# Designing a nanobody against THEM4, swap by swap

The target is acyl-coenzyme A thioesterase THEM4: MENPFGFQVKPEIKNGGEFVYIECTPAEHLQGWANILHGGILSTLLDEAITYVGISTFNQPAVTAQLEVRFRNPAPTCVKLHVCAERIKVSKRLVEAKAAVTLGDGTLIATGTGKVMPVSESFAPKSP

The starting nanobody, numbered sequentially rather than by an antibody scheme: QVQLVESGGGLVQAGGSLRLSCAASRSMDNIFVIGWYRQAPGKQRELVADITSAGNTKYADSVKGRFTIARDNAKNTAYLQMNSLKPEDTAVYYCNALMASSEPNALWGQGTQVTVSS

Here is the predicted structure of the unmutated complex.
Amino acid sequence: MENPFGFQVKPEIKNGGEFVYIECTPAEHLQGWANILHGGILSTLLDEAITYVGISTFNQPAVTAQLEVRFRNPAPTCVKLHVCAERIKVSKRLVEAKAAVTLGDGTLIATGTGKVMPVSESFAPKSP
Amino acid sequence: QVQLVESGGGLVQAGGSLRLSCAASRSMDNIFVIGWYRQAPGKQRELVADITSAGNTKYADSVKGRFTIARDNAKNTAYLQMNSLKPEDTAVYYCNALMASSEPNALWGQGTQVTVSS
């Protein structure tokens, strides 16, 4: 099932999930205020990148169990955004990751930290 | 630390071509996005072109069809081929890279002057 906020570019993943990169150019209708990108969209981008760290690390479906977001600068709609996530800590049932959204020149838009868990380990009932 | 070294700038007549190079001191595998910005006197720095590690490119409208960006990960180098140059392309061109890191840090080269004479 496609992400309802799905963007056109697939993530680039390095070193088994140690790093994840997503780029997108959010459309004008995703504005929250006067051509400024909605904070919920920034949170979704951070969540996507952090979740992919976990999916790639566990090599199975995973969900973000906790996400903390900080908004640093407004981002206009229709501008390419860069989302980088980095794996910080791995345990048997949990991956911790950090991510940031920047403009191409390195301007920091938002940051996030998250905890990701495998679906079969965290939420799926034990049944054949 | 990754360091970026630009080369290939200079003086050229309108209609001519130049090829800029940006050599990274370490593997391009640690660079998600590499590209060029330019700044003419009295103007703000603007994106010219960038390219991801997967090869996805983006160009400013003013250079589409004339400029081509490429990267060669084996040589740790990115290239900007600039054809059909115009006086309006005169600027200092800066190579830039976004590293594989959650700590936002854009690395910048020192810049190379491109001057297009009429």
């Amino acid at each position: 099932m496609e992400n309802p906020f799905g963007f056109q570019v697939k993530p680039e993943i390095k070193n088994g999930g140690e790093f994840v990169y997503i780029e997108c150019t959010p459309a004008e209708h995703l504005q929250g205020w006067a051509n400024i990108l909605h904070g919920g969209i920034l949170s979704t981008l951070l969540d996507e990148a952090i979740t992919y760290v976990g999916i790639s690390t566990f090599n199975q479906p995973a969900v973000t169990a906790q996400l903390e977001v900080r908004f640093r600068n407004p981002a206009p709609t229709c501008v390419k955004l860069h989302v980088c996530a980095e794996r910080i800590k791995v345990s048997k049932r949990l991956v911790e990751a950090k991510a940031a959204v920047t403009l191409g020149d390195g301007t920091l838009i938002a940051t996030g930290t998250g905890k990701v868990m495998p679906v079969s380990e965290s939420f799926a009932p034990k049944s054949p | 630390q990754v360091q970026l070294v630009e080369s290939g700038g200079g003086l050229v007549q309108a209609g001519g071509s130049l090829r800029l190079s940006c050599a990274a001191s370490r593997s391009m595998d640690n660079i998600f996005v590499i590209g060029w910005y330019r700044q003419a006197p009295g103007k703000q720095r603007e994106l010219v072109a960038d390219i991801t590690s997967a090869g996805n490119t983006k160009y400013a409208d003013s250079v589409k069809g004339r400029f081509t960006i490429a990267r060669d990960n084996a040589k740790n180098t990115a290239y900007l081929q600039m054809n059909s140059l115009k006086p309006e392309d005169t600027a200092v061109y800066y190579c830039n890279a976004l590293m594989a890191s959650s700590e936002p840090n854009a690395l910048w080269g020192q810049g190379t002057q491109v001057t297009v004479s009429s």

All structures and effects on binding here are computed, not measured, and reflect a prediction model's judgment of the interface.

## Step 1: Pro104Ile

Problem: The starting design has no reliable placement on THEM4, so its CDR3 residue Pro104 has no known partners. What does isoleucine do here?

Solution: The variant ranks worse and is dropped. Its placement is still uncertain, so contacts cannot explain the result.

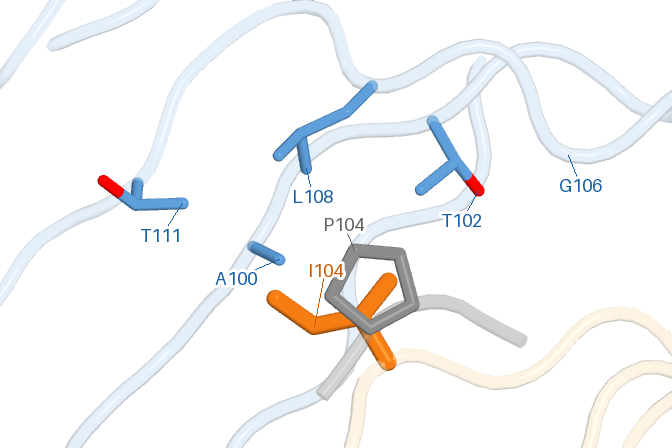
Pro104Ile, with the old side chain in gray, the new one in orange, and target residues including Ala100, Thr102 and Leu108 in blue. Dashes in these pictures mark polar contacts in a single prediction; the description keeps to bonds found in a majority of the models.

## Step 2: Lys58Asp

Problem: Lys58, in the binder's CDR2, likewise has no trustworthy contacts. What happens when aspartate reverses its charge?

Solution: Predicted affinity is higher, and this becomes the working design. The nanobody now takes a definite position, with Asp58 forming a salt bridge to target Lys80. The swap probably turns repulsion between lysines into attraction.

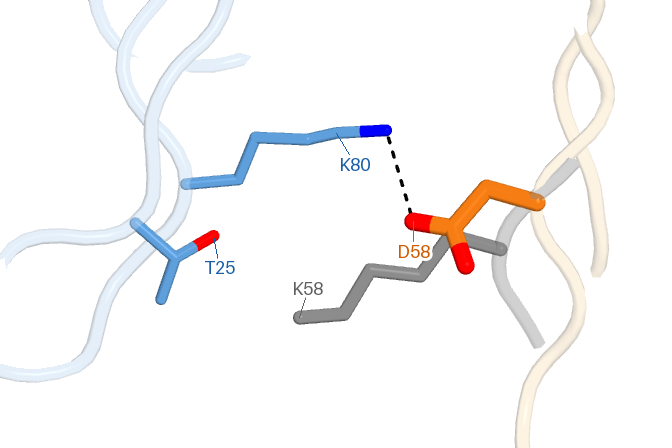
Lys58Asp beside target Thr25 and Lys80.

## Step 3: Ala106Val

Problem: Ala106 in CDR3 only grazes target Asp105 and Gly106. How does the larger valine fare?

Solution: It ranks better and is kept. Val106 rests against target Gly106, whose lack of a side chain likely leaves room for the extra methyl groups. Elsewhere, binder Tyr37 gains a hydrogen bond to the backbone of target Gly104, and binder Leu98 settles against target Tyr21.

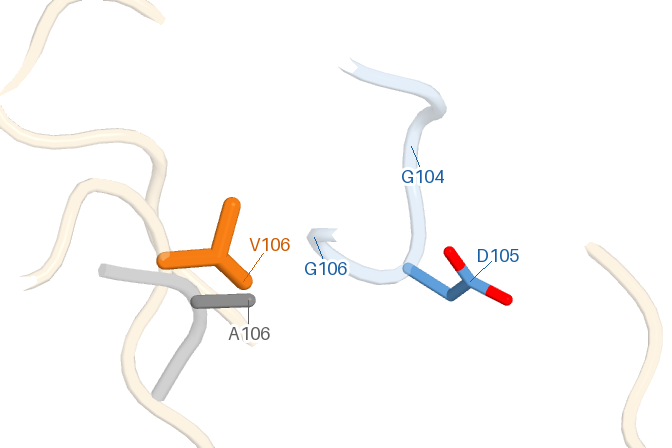
Ala106Val with target Gly104, Asp105 and Gly106.

## Step 4: Val33Phe

Problem: Val33 in CDR1 sits against target Tyr21 and His82. Does phenylalanine suit these aromatic neighbors?

Solution: The design ranks far worse, so valine stays. The model can no longer place the nanobody reliably, which suggests that the ring is too large for the space valine fills.

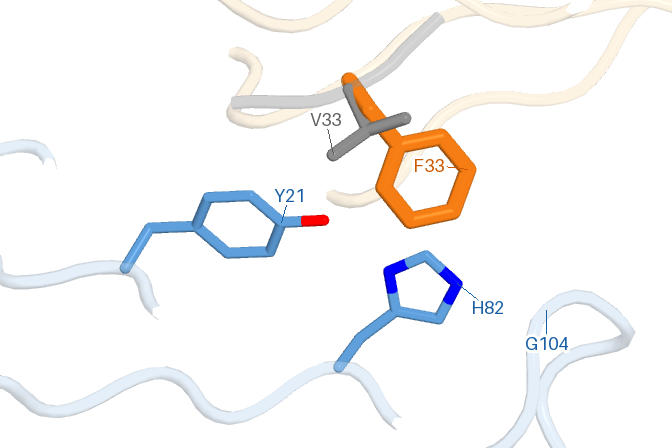
Val33Phe near target Tyr21, His82 and Gly104.

## Step 5: Asn105Asp

Problem: Asn105 in CDR3 makes no consistent contact with the target. Does a change to aspartate matter?

Solution: Predicted affinity is lower, and the swap is discarded. Asp105 also finds no lasting partner, although binder Pro104 now leans on target Cys84. These contacts leave the decline unexplained.

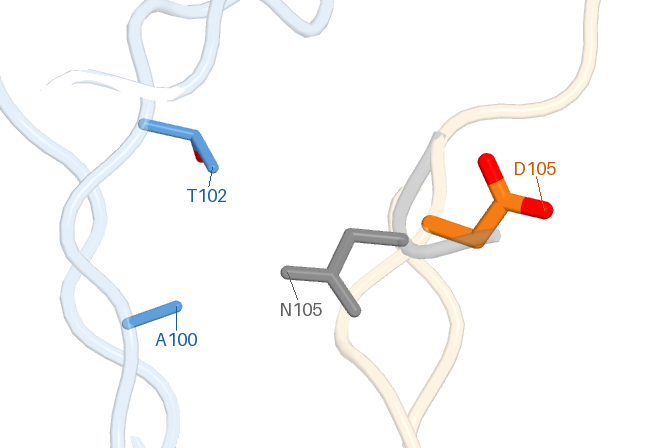
Asn105Asp with target Ala100 and Thr102.

## Step 6: Thr52Ile

Problem: Thr52 in CDR2 hydrogen-bonds to target Glu12. What follows from isoleucine, which is similarly branched but nonpolar?

Solution: Predicted affinity is much lower, and threonine remains. The complex loses its well-defined arrangement. Isoleucine has no hydroxyl to offer the glutamate, and its added bulk may also crowd the site.

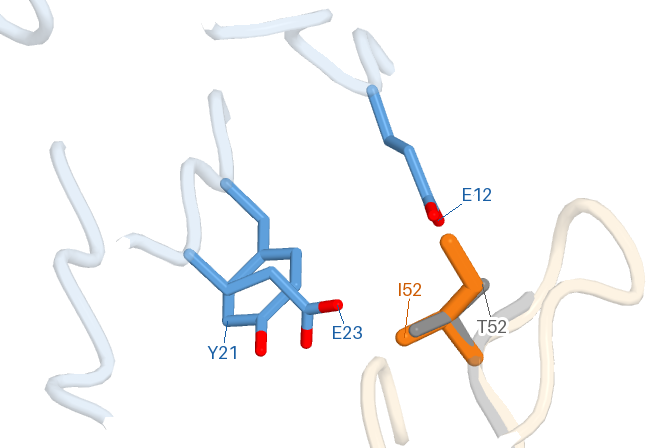
Thr52Ile laid onto the earlier design's pose, with target Glu12, Tyr21 and Glu23.

## Step 7: Ala100Tyr

Problem: The binder's Ala100, in CDR3, touches target Phe19. What does tyrosine change?

Solution: This variant ranks worse and is set aside. Tyr100 reaches target Cys84 as well as Phe19, so the contacts alone do not explain the loss. A broad, rigid ring may fit awkwardly here.

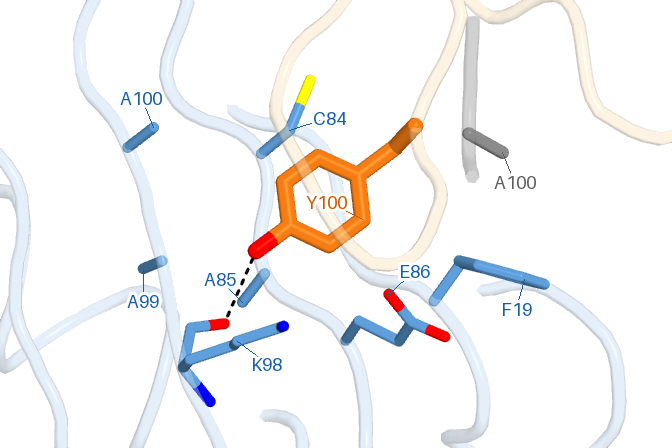
Ala100Tyr among target residues including Phe19, Cys84 and Glu86.

## Step 8: Phe32Trp + Ala100Met + Pro104Gly

Problem: Phe32 in CDR1 lies against target Glu12, Lys14, Phe19, Val20, Tyr21 and Cys84. In CDR3, Ala100 touches target Phe19, while Pro104 has no regular partner. How do tryptophan, methionine and glycine do in their respective places?

Solution: Together they rank better, and all enter the working design. Trp32 covers target Glu12, Ile13, Phe19, Val20 and Tyr21, while Met100 spans target Lys14 and Phe19. The binder's new Gly104 skims target Cys84, Ala100 and Thr102, and its Val106 now also presses on target Asp105.

Flexible methionine may fit where tyrosine did not, tryptophan may cover the strands better, and glycine may relax the loop. No single swap can take the credit.

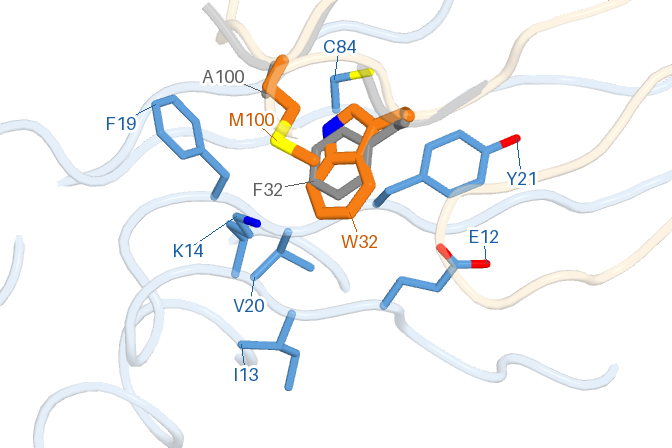
Phe32Trp + Ala100Met with target residues including Ile13, Lys14, Phe19 and Tyr21.

## Step 9: Trp32Phe + Thr52Ser + Met100Ala

Problem: Binder Trp32 and Met100 share the patch around target Phe19, and binder Thr52 bonds to target Glu12. What if the first two revert while Thr52 becomes serine?

Solution: Predicted affinity is lower, so the working design stands. Ser52 keeps the hydrogen bond. Phe32 picks up target Lys14 but gives up Glu12 and Ile13, and binder Ala100 reaches only target Phe19. Binder Tyr37 gains a bond to the backbone of target Asp105, and binder Ser102 meets target Glu86. Thinner packing around Phe19 is a plausible cause, though serine may contribute.

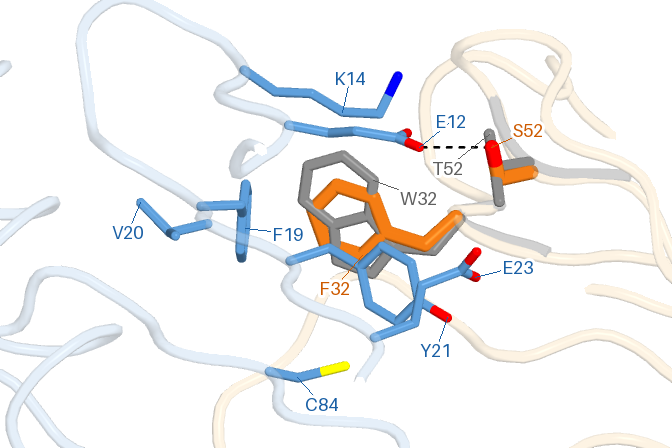
Trp32Phe + Thr52Ser with target residues including Glu12, Phe19 and Tyr21.

## Step 10: Ser102Ala

Problem: Ser102 in CDR3 rests on target Lys98, and its backbone hydrogen-bonds to target Glu86 and the backbone of target Ala100. What does removing its hydroxyl do?

Solution: The ranking is essentially unchanged, and serine is retained. Ala102 preserves these contacts, suggesting that they do not need the hydroxyl. Binder Glu103 gains a salt bridge to target Lys98 but also approaches the negative target Glu86, effects that may cancel.

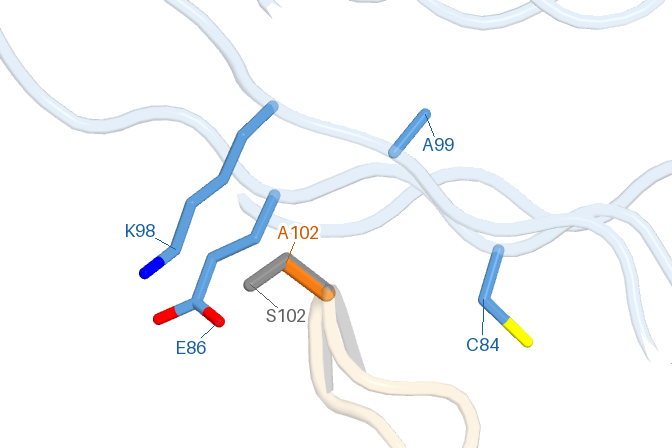
Ser102Ala beside target Cys84, Glu86, Lys98 and Ala99.

## Step 11: Thr52Asn + Asp58Val + Asn96Gln

Problem: Binder Thr52 bonds to target Glu12, binder Asp58 pairs with target Lys80, and Asn96 in CDR3 bonds to the backbone of target Gly104. How do asparagine, valine and glutamine compare?

Solution: The combination ranks far worse and is rejected. Asn52 hydrogen-bonds to target Glu12 and Glu23, and Gln96 keeps its backbone partner, but Val58 merely brushes target Lys80. The lost salt bridge is the likeliest cause, consistent with step 2, although the swaps are not separated here.

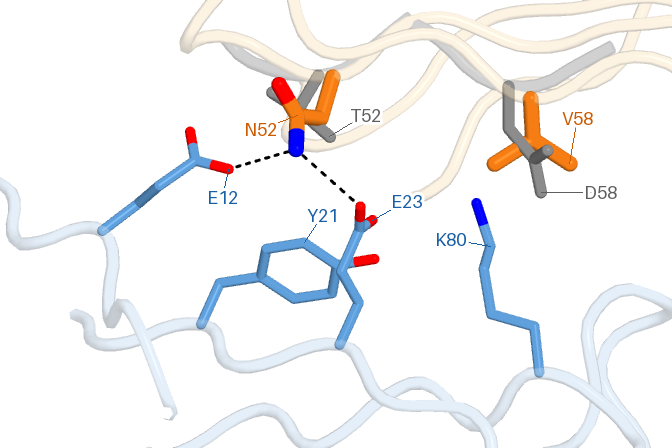
Thr52Asn + Asp58Val with target Glu12, Tyr21, Glu23 and Lys80.

## Step 12: Thr52Phe

Problem: Binder Thr52 still offers its hydroxyl to target Glu12. What happens with an aromatic ring in its place?

Solution: Predicted affinity is far lower, and the swap is abandoned. As with isoleucine, no dependable binding arrangement emerges. Serine and asparagine both preserved the bond to Glu12 in their combinations, so this position probably needs a small hydrogen-bond donor.

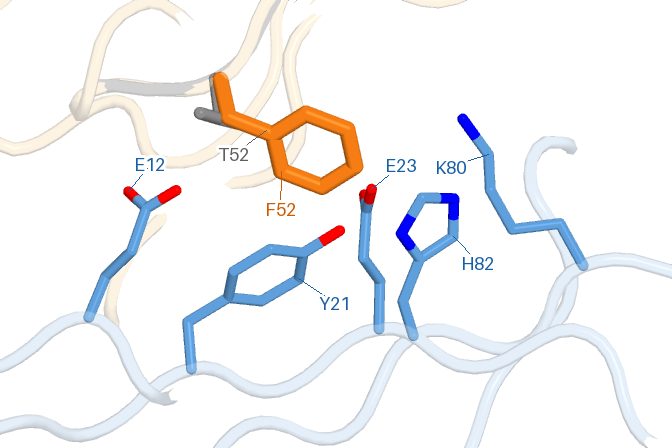
Thr52Phe laid onto the earlier design's pose, near target residues including Glu12, Tyr21 and Glu23.

## Step 13: Asp50Val

Problem: Asp50 in CDR2 forms a salt bridge with target Lys80, as binder Asp58 does. What is the effect of making it valine?

Solution: The variant ranks worse, so aspartate stays. Val50 hardly reaches the lysine, and binder Tyr37 loses its packing against target Gly104. Lys80 appears to favor having both acidic partners.

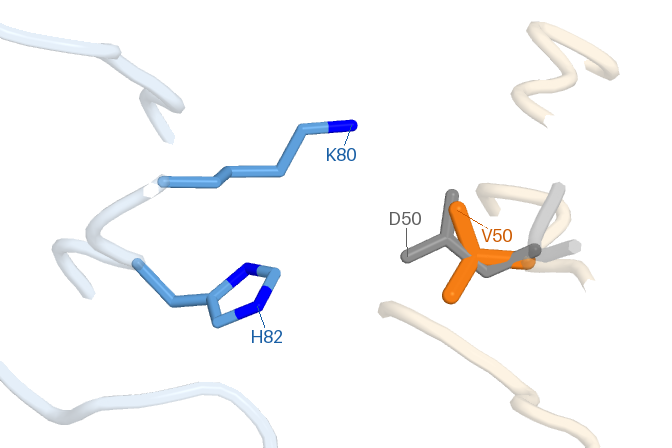
Asp50Val next to target Lys80 and His82.

## Step 14: Ser101Gly

Problem: Ser101 in CDR3 makes only glancing contact with target Phe19, Cys84 and Glu86. What comes of removing its side chain?

Solution: Predicted affinity is higher, and glycine joins the working design. Gly101 lightly touches the same residues plus target Ala85, while the backbone bond between binder Ser102 and target Ala100 disappears. The contacts do not account for the gain, though glycine may allow a less strained loop.

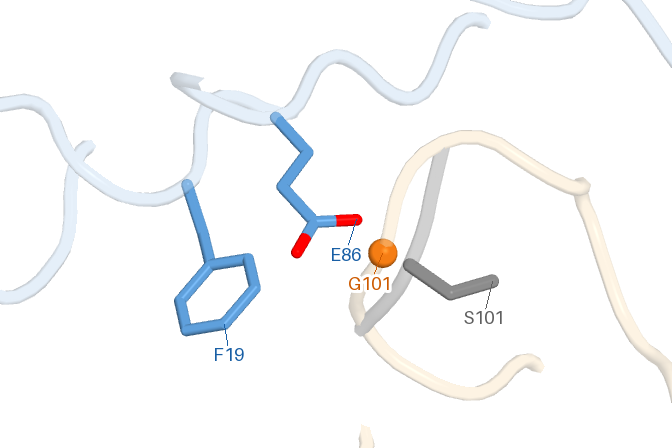
Ser101Gly with target Phe19 and Glu86.

## Step 15: Leu98Phe

Problem: Leu98 in CDR3 lies against target Tyr21, His82 and Cys84. How does phenylalanine fare on this surface?

Solution: It ranks far worse, and leucine is kept. Phe98 contacts target His82 and Gly104 but leaves Tyr21 and Cys84. Binder Tyr37 loses its bond to the target Gly104 backbone, and binder Val106 its packing on target Asp105. The ring probably pushes the neighboring interface out of alignment.

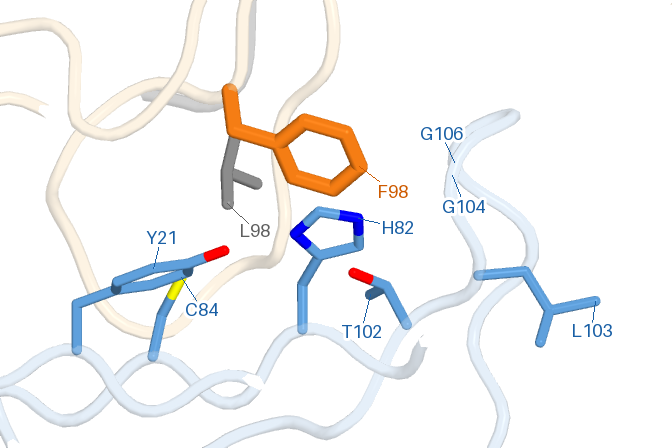
Leu98Phe among target residues including Tyr21, His82, Cys84 and Gly104.

## What THEM4 wants from a binder

The best design comes from step 14 and carries Phe32Trp + Lys58Asp + Ala100Met + Ser101Gly + Pro104Gly + Ala106Val. It ranks far better than the start, with a confidently predicted interface.

Its sequence: QVQLVESGGGLVQAGGSLRLSCAASRSMDNIWVIGWYRQAPGKQRELVADITSAGNTDYADSVKGRFTIARDNAKNTAYLQMNSLKPEDTAVYYCNALMMGSEGNVLWGQGTQVTVSS

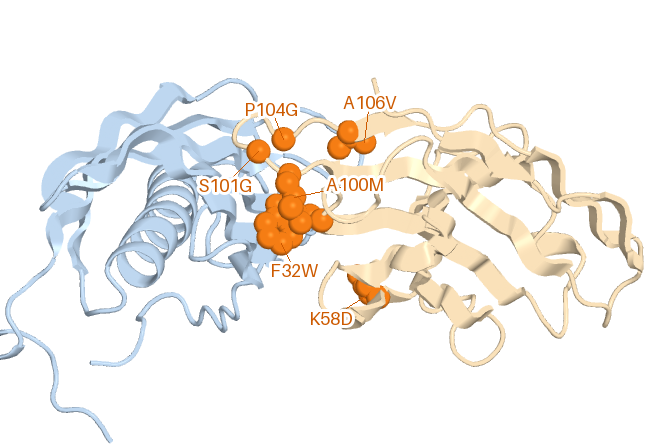
The final complex, with the target in pale blue, the binder in pale orange and side chains that differ from the start as orange spheres.

The predictions favor a polar CDR2. Binder Asp50 and Asp58 supply negative charge for target Lys80, while binder Thr52, Ser53 and the Ala54 backbone hydrogen-bond to target Glu12.

On the target's strands, they favor nonpolar side chains matched to the available space. Binder Trp32 and Met100, only tested together, cover the area around target Phe19, while the aliphatic binder residues Val33 and Leu98 suit target Tyr21 and His82. Nearby, CDR3 does well with glycine at 101 and, as part of a combined change, at 104, while its Ser102 meets target Glu86 and Lys98.

The target loop from Gly104 to Gly106 takes backbone hydrogen bonds from binder Tyr37, Asn96 and Trp108, along with compact packing from binder Val106.

The predictions argue against aromatic rings at binder positions 33, 98 and 100, bulky nonpolar residues at 52, aspartate at 105, and removing the negative charge that faces target Lys80.